The target is a winged helix DNA-binding protein from Caulobacter, or possibly one domain of it.

Target sequence: MTGSTMRSWSSPGAATTLESFAGFLLAMTSITPPRASARQMLAFCIVAMANIRNESINLADLMTAGGDDGDGKAILGRSIERTFGLFMEPTRQNPDGLGWVTQELDPDDRRKKYLKLTEKGWEAVATIAEGTWRAS

Starting binder sequence: MSLSSSDEIREIIIALKAFIALLEGLVERAERAEEAGKEEESVIDEEDIKIIKHMIRESRSLLDELMS

Predicted structure:
């Protein structure tokens, strides 16, 4: 019997964790368009976590926070700058933006732009949290 | 073991990281409410915090296994 068959997923706590993870995925997919990628969902959740903690986050911080995959490659590469537009406020160049996130300039350094949740962004977080945490 | 399996594992890794990030945010908010003495106003109570922390630990353990 290998260690993989004795994983934590066989315990009662593991069953609850799997249900919560499934609820998370269902909530995420229910409020994002079909084309949304796992990398985009991760990026949004990282920004949401920073906002929940009342911490500032810019795109560079976001790319760093995404970390590496199992092959040691960065998950959130430079393409996230373009693809994160899914969550941004709609513009002429990006009309499909969901309006969940806005950029605010740092008043002390105008080259720094921070990612902040809008009212719609907080509503999205609440929806995802409800699906994740209270599946019933 | 195939390369297509590696791509599927990568997607699971990414989704699991997103899940952990959300859970960590929820715990932080709940713990701040507890420290401020606003526990009765929080949607997440003390027992819920314990459950969520357990989910984080299990999810990180699985993540570590997937990333080898």
């Amino acid at each position: 019997m290998t260690g993989s068959t004795m994983r934590s997923w066989s315990s009662p706590g593991a069953a609850t964790t799997l249900e919560s993870f499934a609820g998370f995925l269902l909530a995420m997919t229910s409020i994002t368009p079909p084309r949304a990628s796992a990398r985009q969902m991760l990026a949004f959740c990282i920004v949401a976590m920073a906002n929940i903690r009342n911490e500032s986050i810019n795109l560079a911080d976001l790319m760093t926070a995404g970390g590496d995959d199992g092959d040691g490659k960065a998950i959130l590469g430079r393409s996230i700058e373009r693809t994160f537009g899914l969550f941004m406020e709609p513009t002429r160049q990006n009309p499909d933006g969901l309006g969940w996130v806005t950029q605010e300039l740092d008043p002390d350094d105008r080259r720094k732009k921070y990612l902040k949740l809008t009212e719609k962004g907080w509503e999205a977080v609440a929806t995802i949290a409800e699906g994740t945490w209270r599946a019933s | 073991m195939s390369l297509s399996s590696s791509d599927e594992i990568r997607e699971i890794i990414i989704a699991l990281k997103a899940f952990i990030a959300l859970l960590e945010g929820l715990v932080e908010r709940a713990e701040r409410a507890e420290e401020a003495g606003k526990e009765e106003e929080s949607v997440i109570d003390e027992e819920d915090i314990k459950i969520i922390k357990h989910m984080i630990r299990e999810s990180r353990s699985l993540l570590d296994e997937l990333m080898s």

All the structures and binding effects described here come from computation, and none has been measured.

The first mutant is K17V, in the binder's first helix, and its predicted binding is far weaker. K17 lies against the target's L42 and I75, but with valine there the model cannot place the binder reliably. Lysine has a long hydrocarbon stem that can cover nonpolar neighbors, and short, branched valine probably lacks that reach. The starting sequence remains the best design so far.

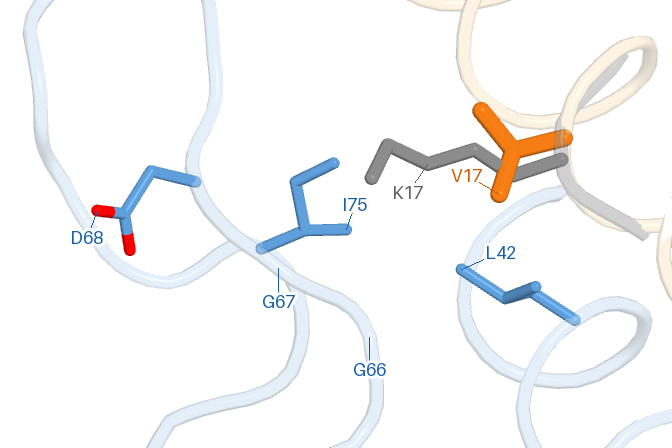
K17V is shown near the target's L42, D68 and I75, with the old side chain in gray, the new one in orange and target residues in blue. Throughout, dashed lines are the polar contacts of just the one model drawn; the text follows the consensus of the predictions, so the two can differ.

E24K, further along the same helix, underperforms in silico. The glutamate only grazes the target's M49 and R53. Lysine settles against M49, while the binder's E58 and L62 lose contact with the target's A14 and W9, respectively. Putting a positive charge near R53 may be the cost, and the mutation is dropped.

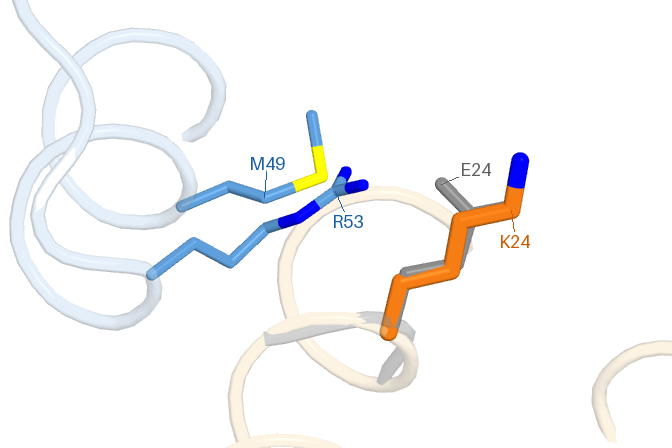
E24K is shown with the target's M49 and R53.

D48Q, in the second helix, leaves predicted binding about the same. The aspartate rests against the target's W133, whereas glutamine finds no lasting partner. The binder's L26 picks up a contact with W133, which may compensate. Like any mutation that brings no gain, this one is not carried forward.

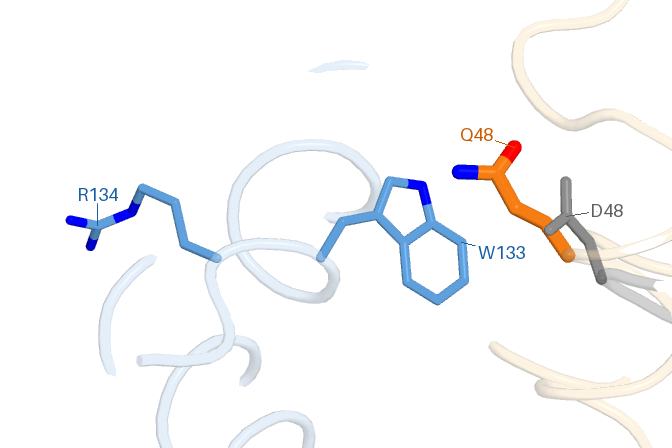
D48Q is shown beside the target's W133 and R134.

The calculation is indifferent to A21M, in the first helix. Methionine keeps alanine's contacts with the target's C45 and M49 and extends to I46, while the binder's E58 slips off the target's A14. There seems to be room here for a larger, flexible nonpolar side chain, but filling it brings no clear return.

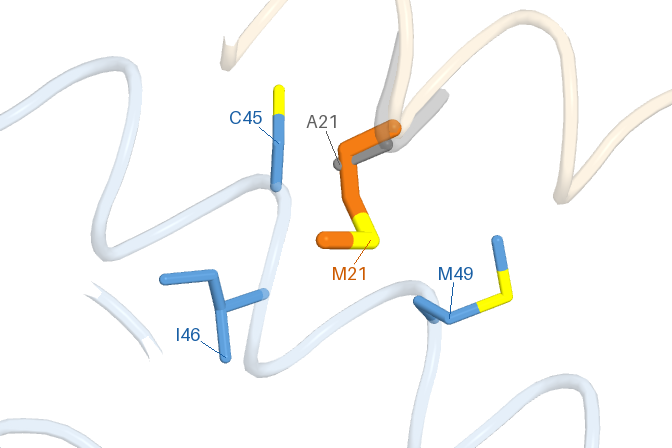
A21M is shown with the target's C45, I46 and M49.

With E58R, in the second helix, the binder is much less likely to bind, by the model. E58 sits against the target's A14 and T17, hydrogen bonding to the backbone of A14 and to T17. Arginine touches only G13, and the binder's L62 comes away from the target's W9. A long, positively charged side chain may be hard to accommodate so close to the start of this target helix. The glutamate stays.

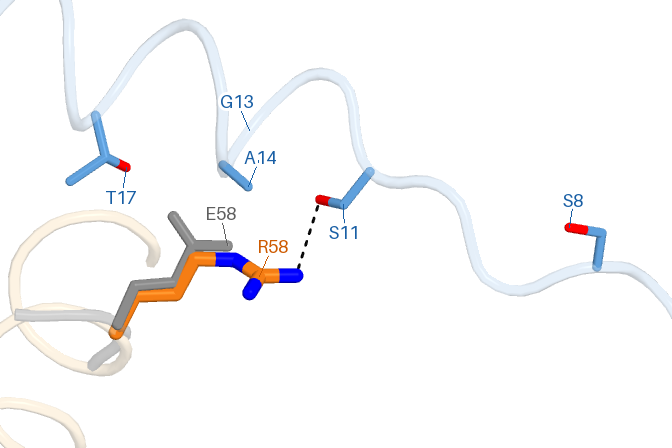
E58R is shown with the target's S11, G13, A14 and T17.

E28I, in the first helix, makes no real difference in silico. Glutamate and isoleucine both lean on the target's R53. The original contact is not a salt bridge, which may explain why removing the negative charge costs so little.

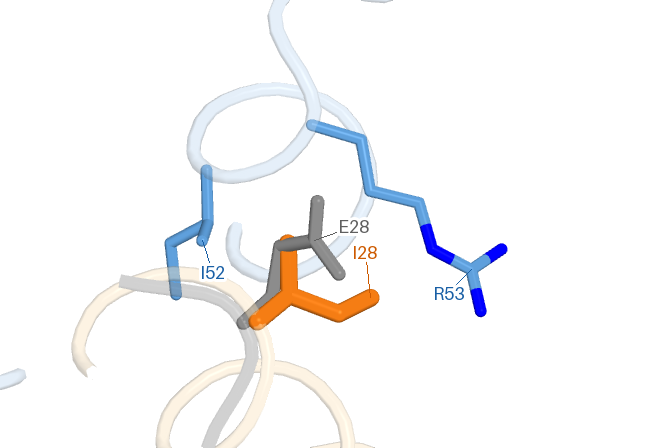
E28I is shown next to the target's I52 and R53.

F19L is strongly disfavored by the calculation. From the first helix, the ring of F19 reaches the target's S20, F21, F24 and T132. Leucine holds on to F21 and F24 but loses S20 and T132, and the binder's M55 and E58 also lose their hold on the target's T17. Being hydrophobic is apparently not enough: this site seems to need the breadth of an aromatic ring, and F19 is retained.

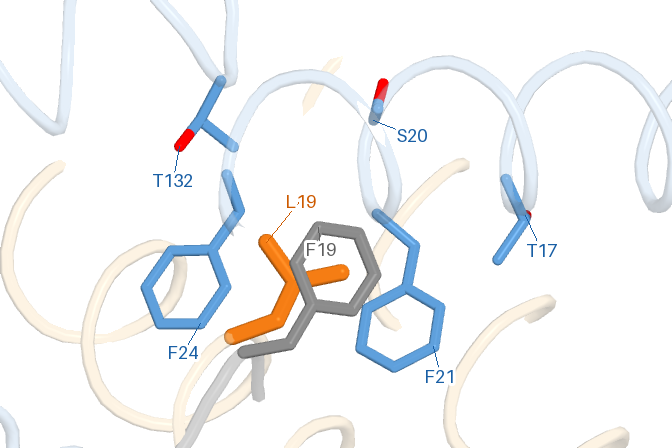
F19L is shown among the target's S20, F21, F24 and T132.

Predicted binding is essentially unchanged by E28D. The shorter aspartate still lies against the target's R53. Taken with E28I, this suggests that binder position 28 is permissive about both charge and length.

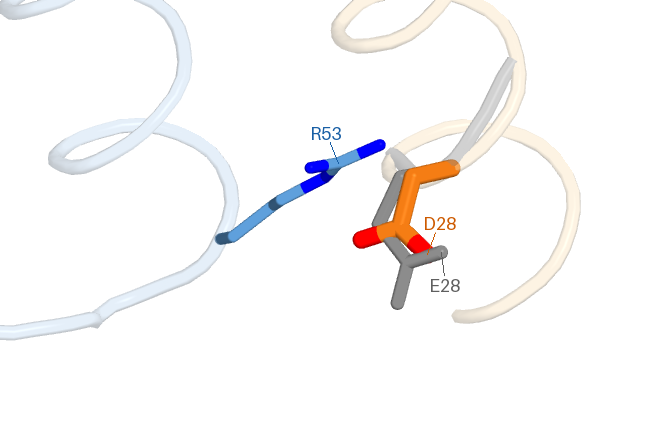
E28D is shown with the target's R53.

The F19I mutant is predicted to bind far more weakly. Where phenylalanine nestles against the target's F21 and F24, isoleucine leaves the model without a trustworthy arrangement of the complex, so no new contacts can be read. Both aliphatic replacements fare badly, strengthening the inference that the ring's size and flat shape matter.

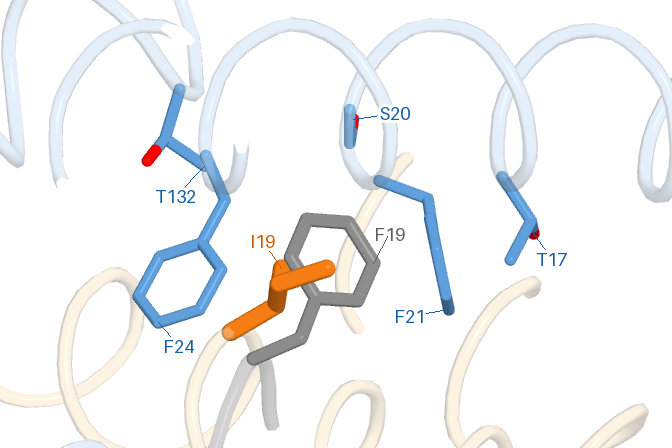
F19I is shown among the target's S20, F21, F24 and T132.

A18K, also in the first helix, underperforms by a wide margin in silico. The small methyl group of A18 is tucked against the target's F24, L42 and C45, and the lysine mutant yields no dependable docking. A long, charged side chain would probably both crowd this nonpolar spot and be cut off from water. The best design so far is still the starting one.

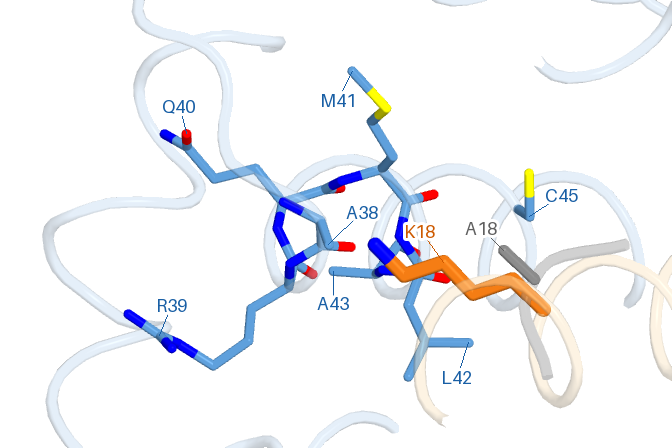
A18K, laid onto the earlier design's pose, is shown with the target's M41, L42 and C45.

Predicted binding is much weaker for E58P. The glutamate's hydrogen bonds to the target's A14 and T17 disappear, and proline only brushes T17. Proline also lacks the backbone NH that a helix relies on, so it may distort the binder's second helix while offering the target little surface. It is not kept.

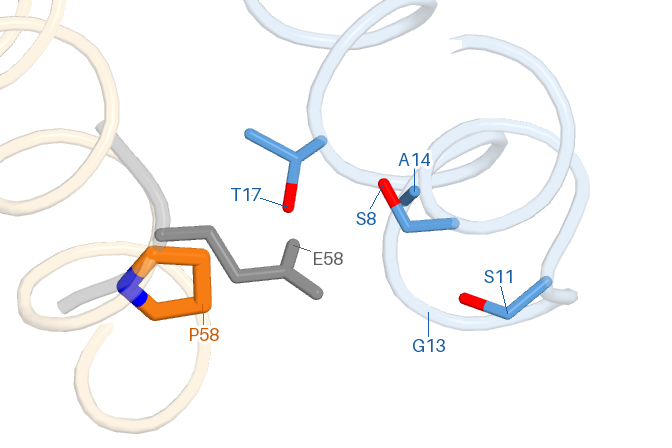
E58P is shown with the target's G13, A14 and T17.

L16R, in the first helix, makes the design far less likely to bind, by the model. Arginine still touches the target's F21, as leucine does, but the binder's E58 and L62 lose the target's A14 and W9. The surviving contact does not explain so large a drop. Possibly a charge beside this hydrophobic patch unsettles the way the second helix lies, and L16 stays.

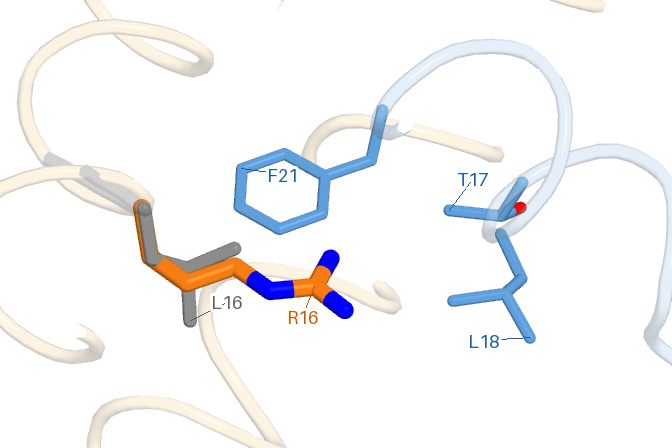
L16R is shown with the target's T17, L18 and F21.

The calculation disfavors L23D, another first-helix mutation. Leucine makes only glancing contact with the target's T132, while aspartate touches W133 and hydrogen bonds to it. Elsewhere, the binder's E24 gains a salt bridge to the target's R53, and its E58 loses the target's A14. These gains are not enough to keep the mutation. Aspartate is a poor helix former and costly to shield from water, which may outweigh them.

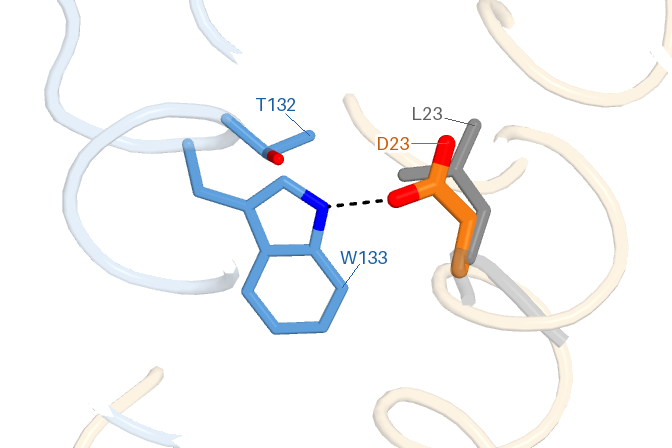
L23D is shown beside the target's T132 and W133.

E11N, early in the first helix, is predicted to bind more weakly. Old and new side chains alike only skim the target's A38. The salt bridge from the binder's E24 to the target's R53 appears again, while the binder's E58 fits less closely against the target's T17. The local contacts offer no clear explanation, and E11 is retained.

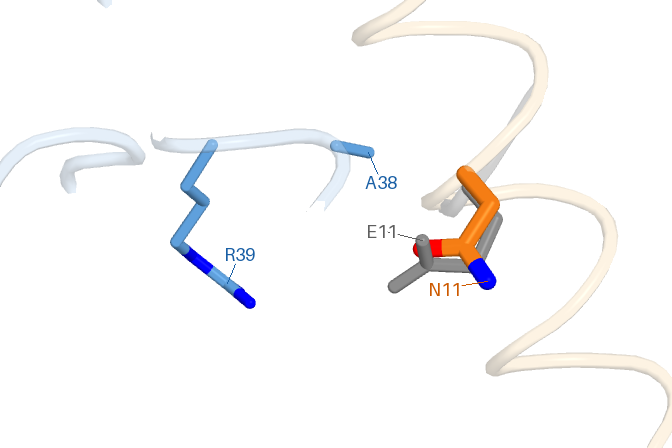
E11N is shown near the target's A38 and R39.

L62M, late in the second helix, is predicted to bind more tightly. Leucine touches only the target's W9, whereas methionine reaches S8, W9 and A14. The binder's E65 now meets the target's M6, and its A18 meets M41. The binder's E58 shifts too, gaining a hydrogen bond to the target's S11 while giving up its close fit against A14 and T17. An unbranched, flexible side chain probably follows this stretch near the target's N-terminus better than leucine can. This mutant becomes the best design so far, and M62 is carried forward.

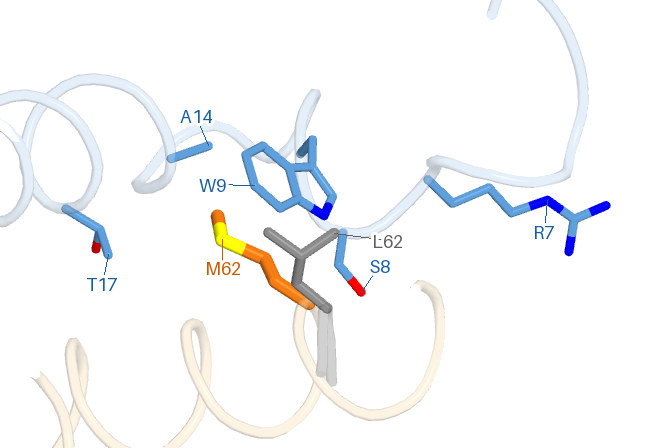
L62M is shown with the target's S8, W9 and A14.

Added to that design, I14W in the first helix weakens predicted binding. Isoleucine fits against the target's A38, R39, L42 and I75, and tryptophan keeps all of these except L42. The binder's R10 also loses its packing against the target's D69, and its M62 loses S8. The bulky indole may be unable to sit as deeply as isoleucine, so I14 stays.

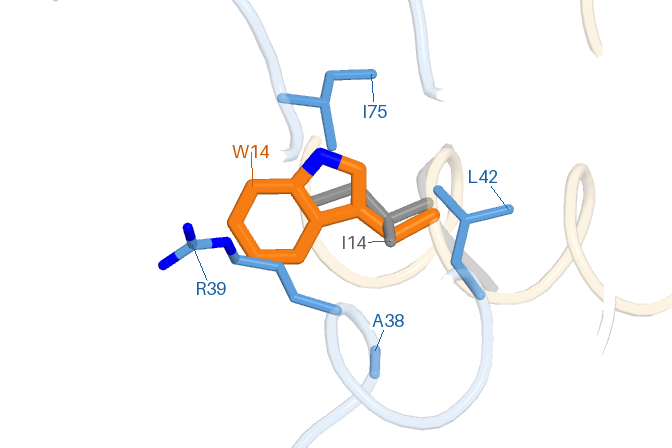
I14W is shown among the target's A38, R39, L42 and I75.

I44F, in the loop between the binder's helices, underperforms the best design so far in silico. Phenylalanine turns a faint contact with the target's W133 into a firm one. However, the binder's M55 loses the target's T16, its M62 loses S8, and its E58 trades a hydrogen bond to T17 for simple contact. The local gain may come at the price of displacing the second helix, and it is not kept.

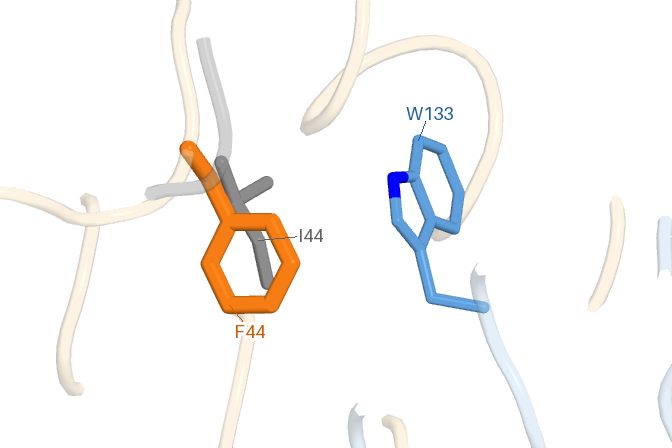
I44F is shown beside the target's W133.

E58I is favored by the calculation. In the design carrying M62, the glutamate hydrogen bonds to the target's S11 and T17 and touches G13. Isoleucine gives up those bonds and lies against G13 and T17. The binder's M67 gains contact with the target's D69, while its A18 loses M41. The hydrogen bonds are evidently dispensable here, so arginine and proline may have suffered more from their own charge or shape, although both were tried before M62 was present. A compact nonpolar side chain seems to suit this surface. The mutant with I58 and M62 is now the best design so far.

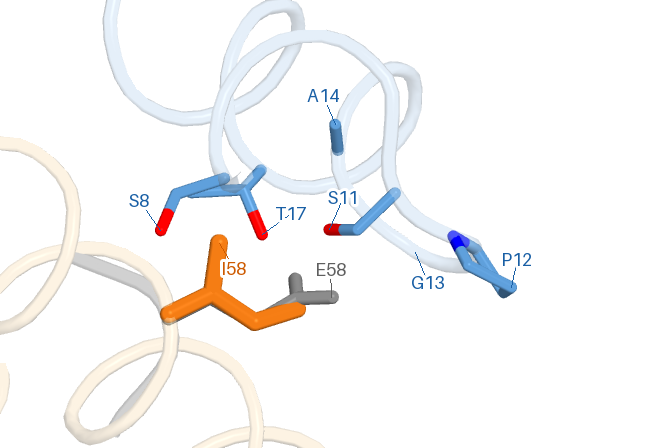
E58I is shown with the target's S11, G13 and T17.

M55N, in the second helix, neither raises nor lowers predicted binding appreciably. Methionine spreads across the target's T16, T17, S20 and W133, while asparagine touches only T17 and hydrogen bonds to it. A well-placed polar bond may make up for the lost surface. With nothing gained, M55 stays.

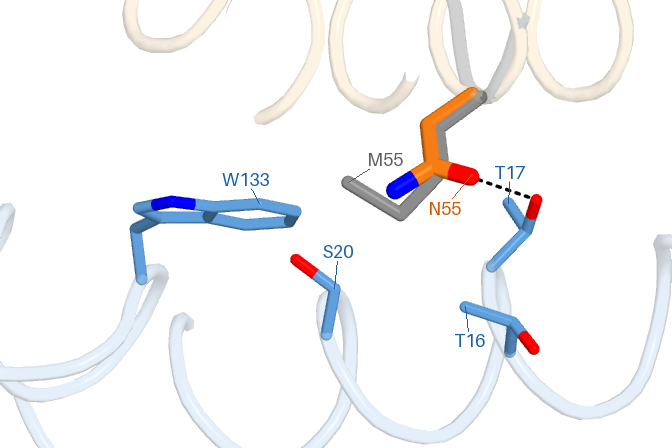
M55N is shown with the target's T16, T17, S20 and W133.

The best design overall carries L62M and E58I, and its predicted binding is far stronger than that of the starting design, with a confidently modelled interface.

Final binder sequence: MSLSSSDEIREIIIALKAFIALLEGLVERAERAEEAGKEEESVIDEEDIKIIKHMIRISRSMLDELMS

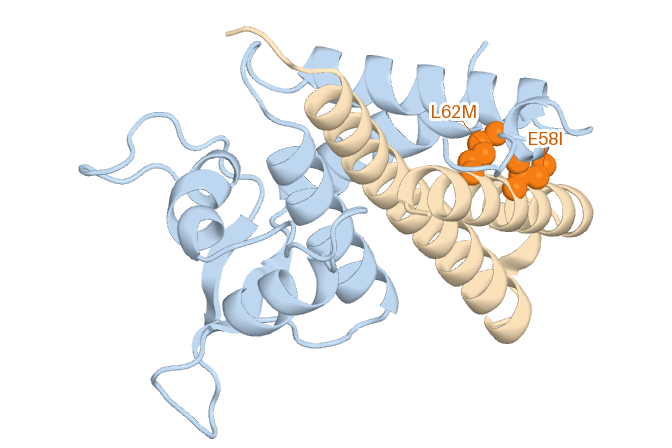
The whole final complex is shown with the target in pale blue, the binder in pale orange and the side chains that differ from the start as orange spheres.

The predictions favor a first helix that fits closely against the target's hydrophobic surface around F21, F24, L42, C45 and I75. On the binder, that means an aromatic ring at 19, a small residue at 18, leucine at 16, isoleucine rather than a bulkier ring at 14, and the long lysine at 17, which in the final model also hydrogen bonds to the backbone of the target's G66 and D68. On the second helix, they favor compact, nonpolar isoleucine at 58 against the target's G13 and T17, and flexible methionine at 62 against S8, W9, A14 and L18. Binder positions 21, 28, 48 and 55 tolerate the replacements tried, without benefit.

The calculation argues against positive charges at binder positions 16, 18, 24 and 58, proline at 58, aspartate at 23, asparagine at 11 and phenylalanine at 44. It also gives little reason to chase an extra contact with the target's W133 or R53, since such gains count for less than keeping both helices well seated.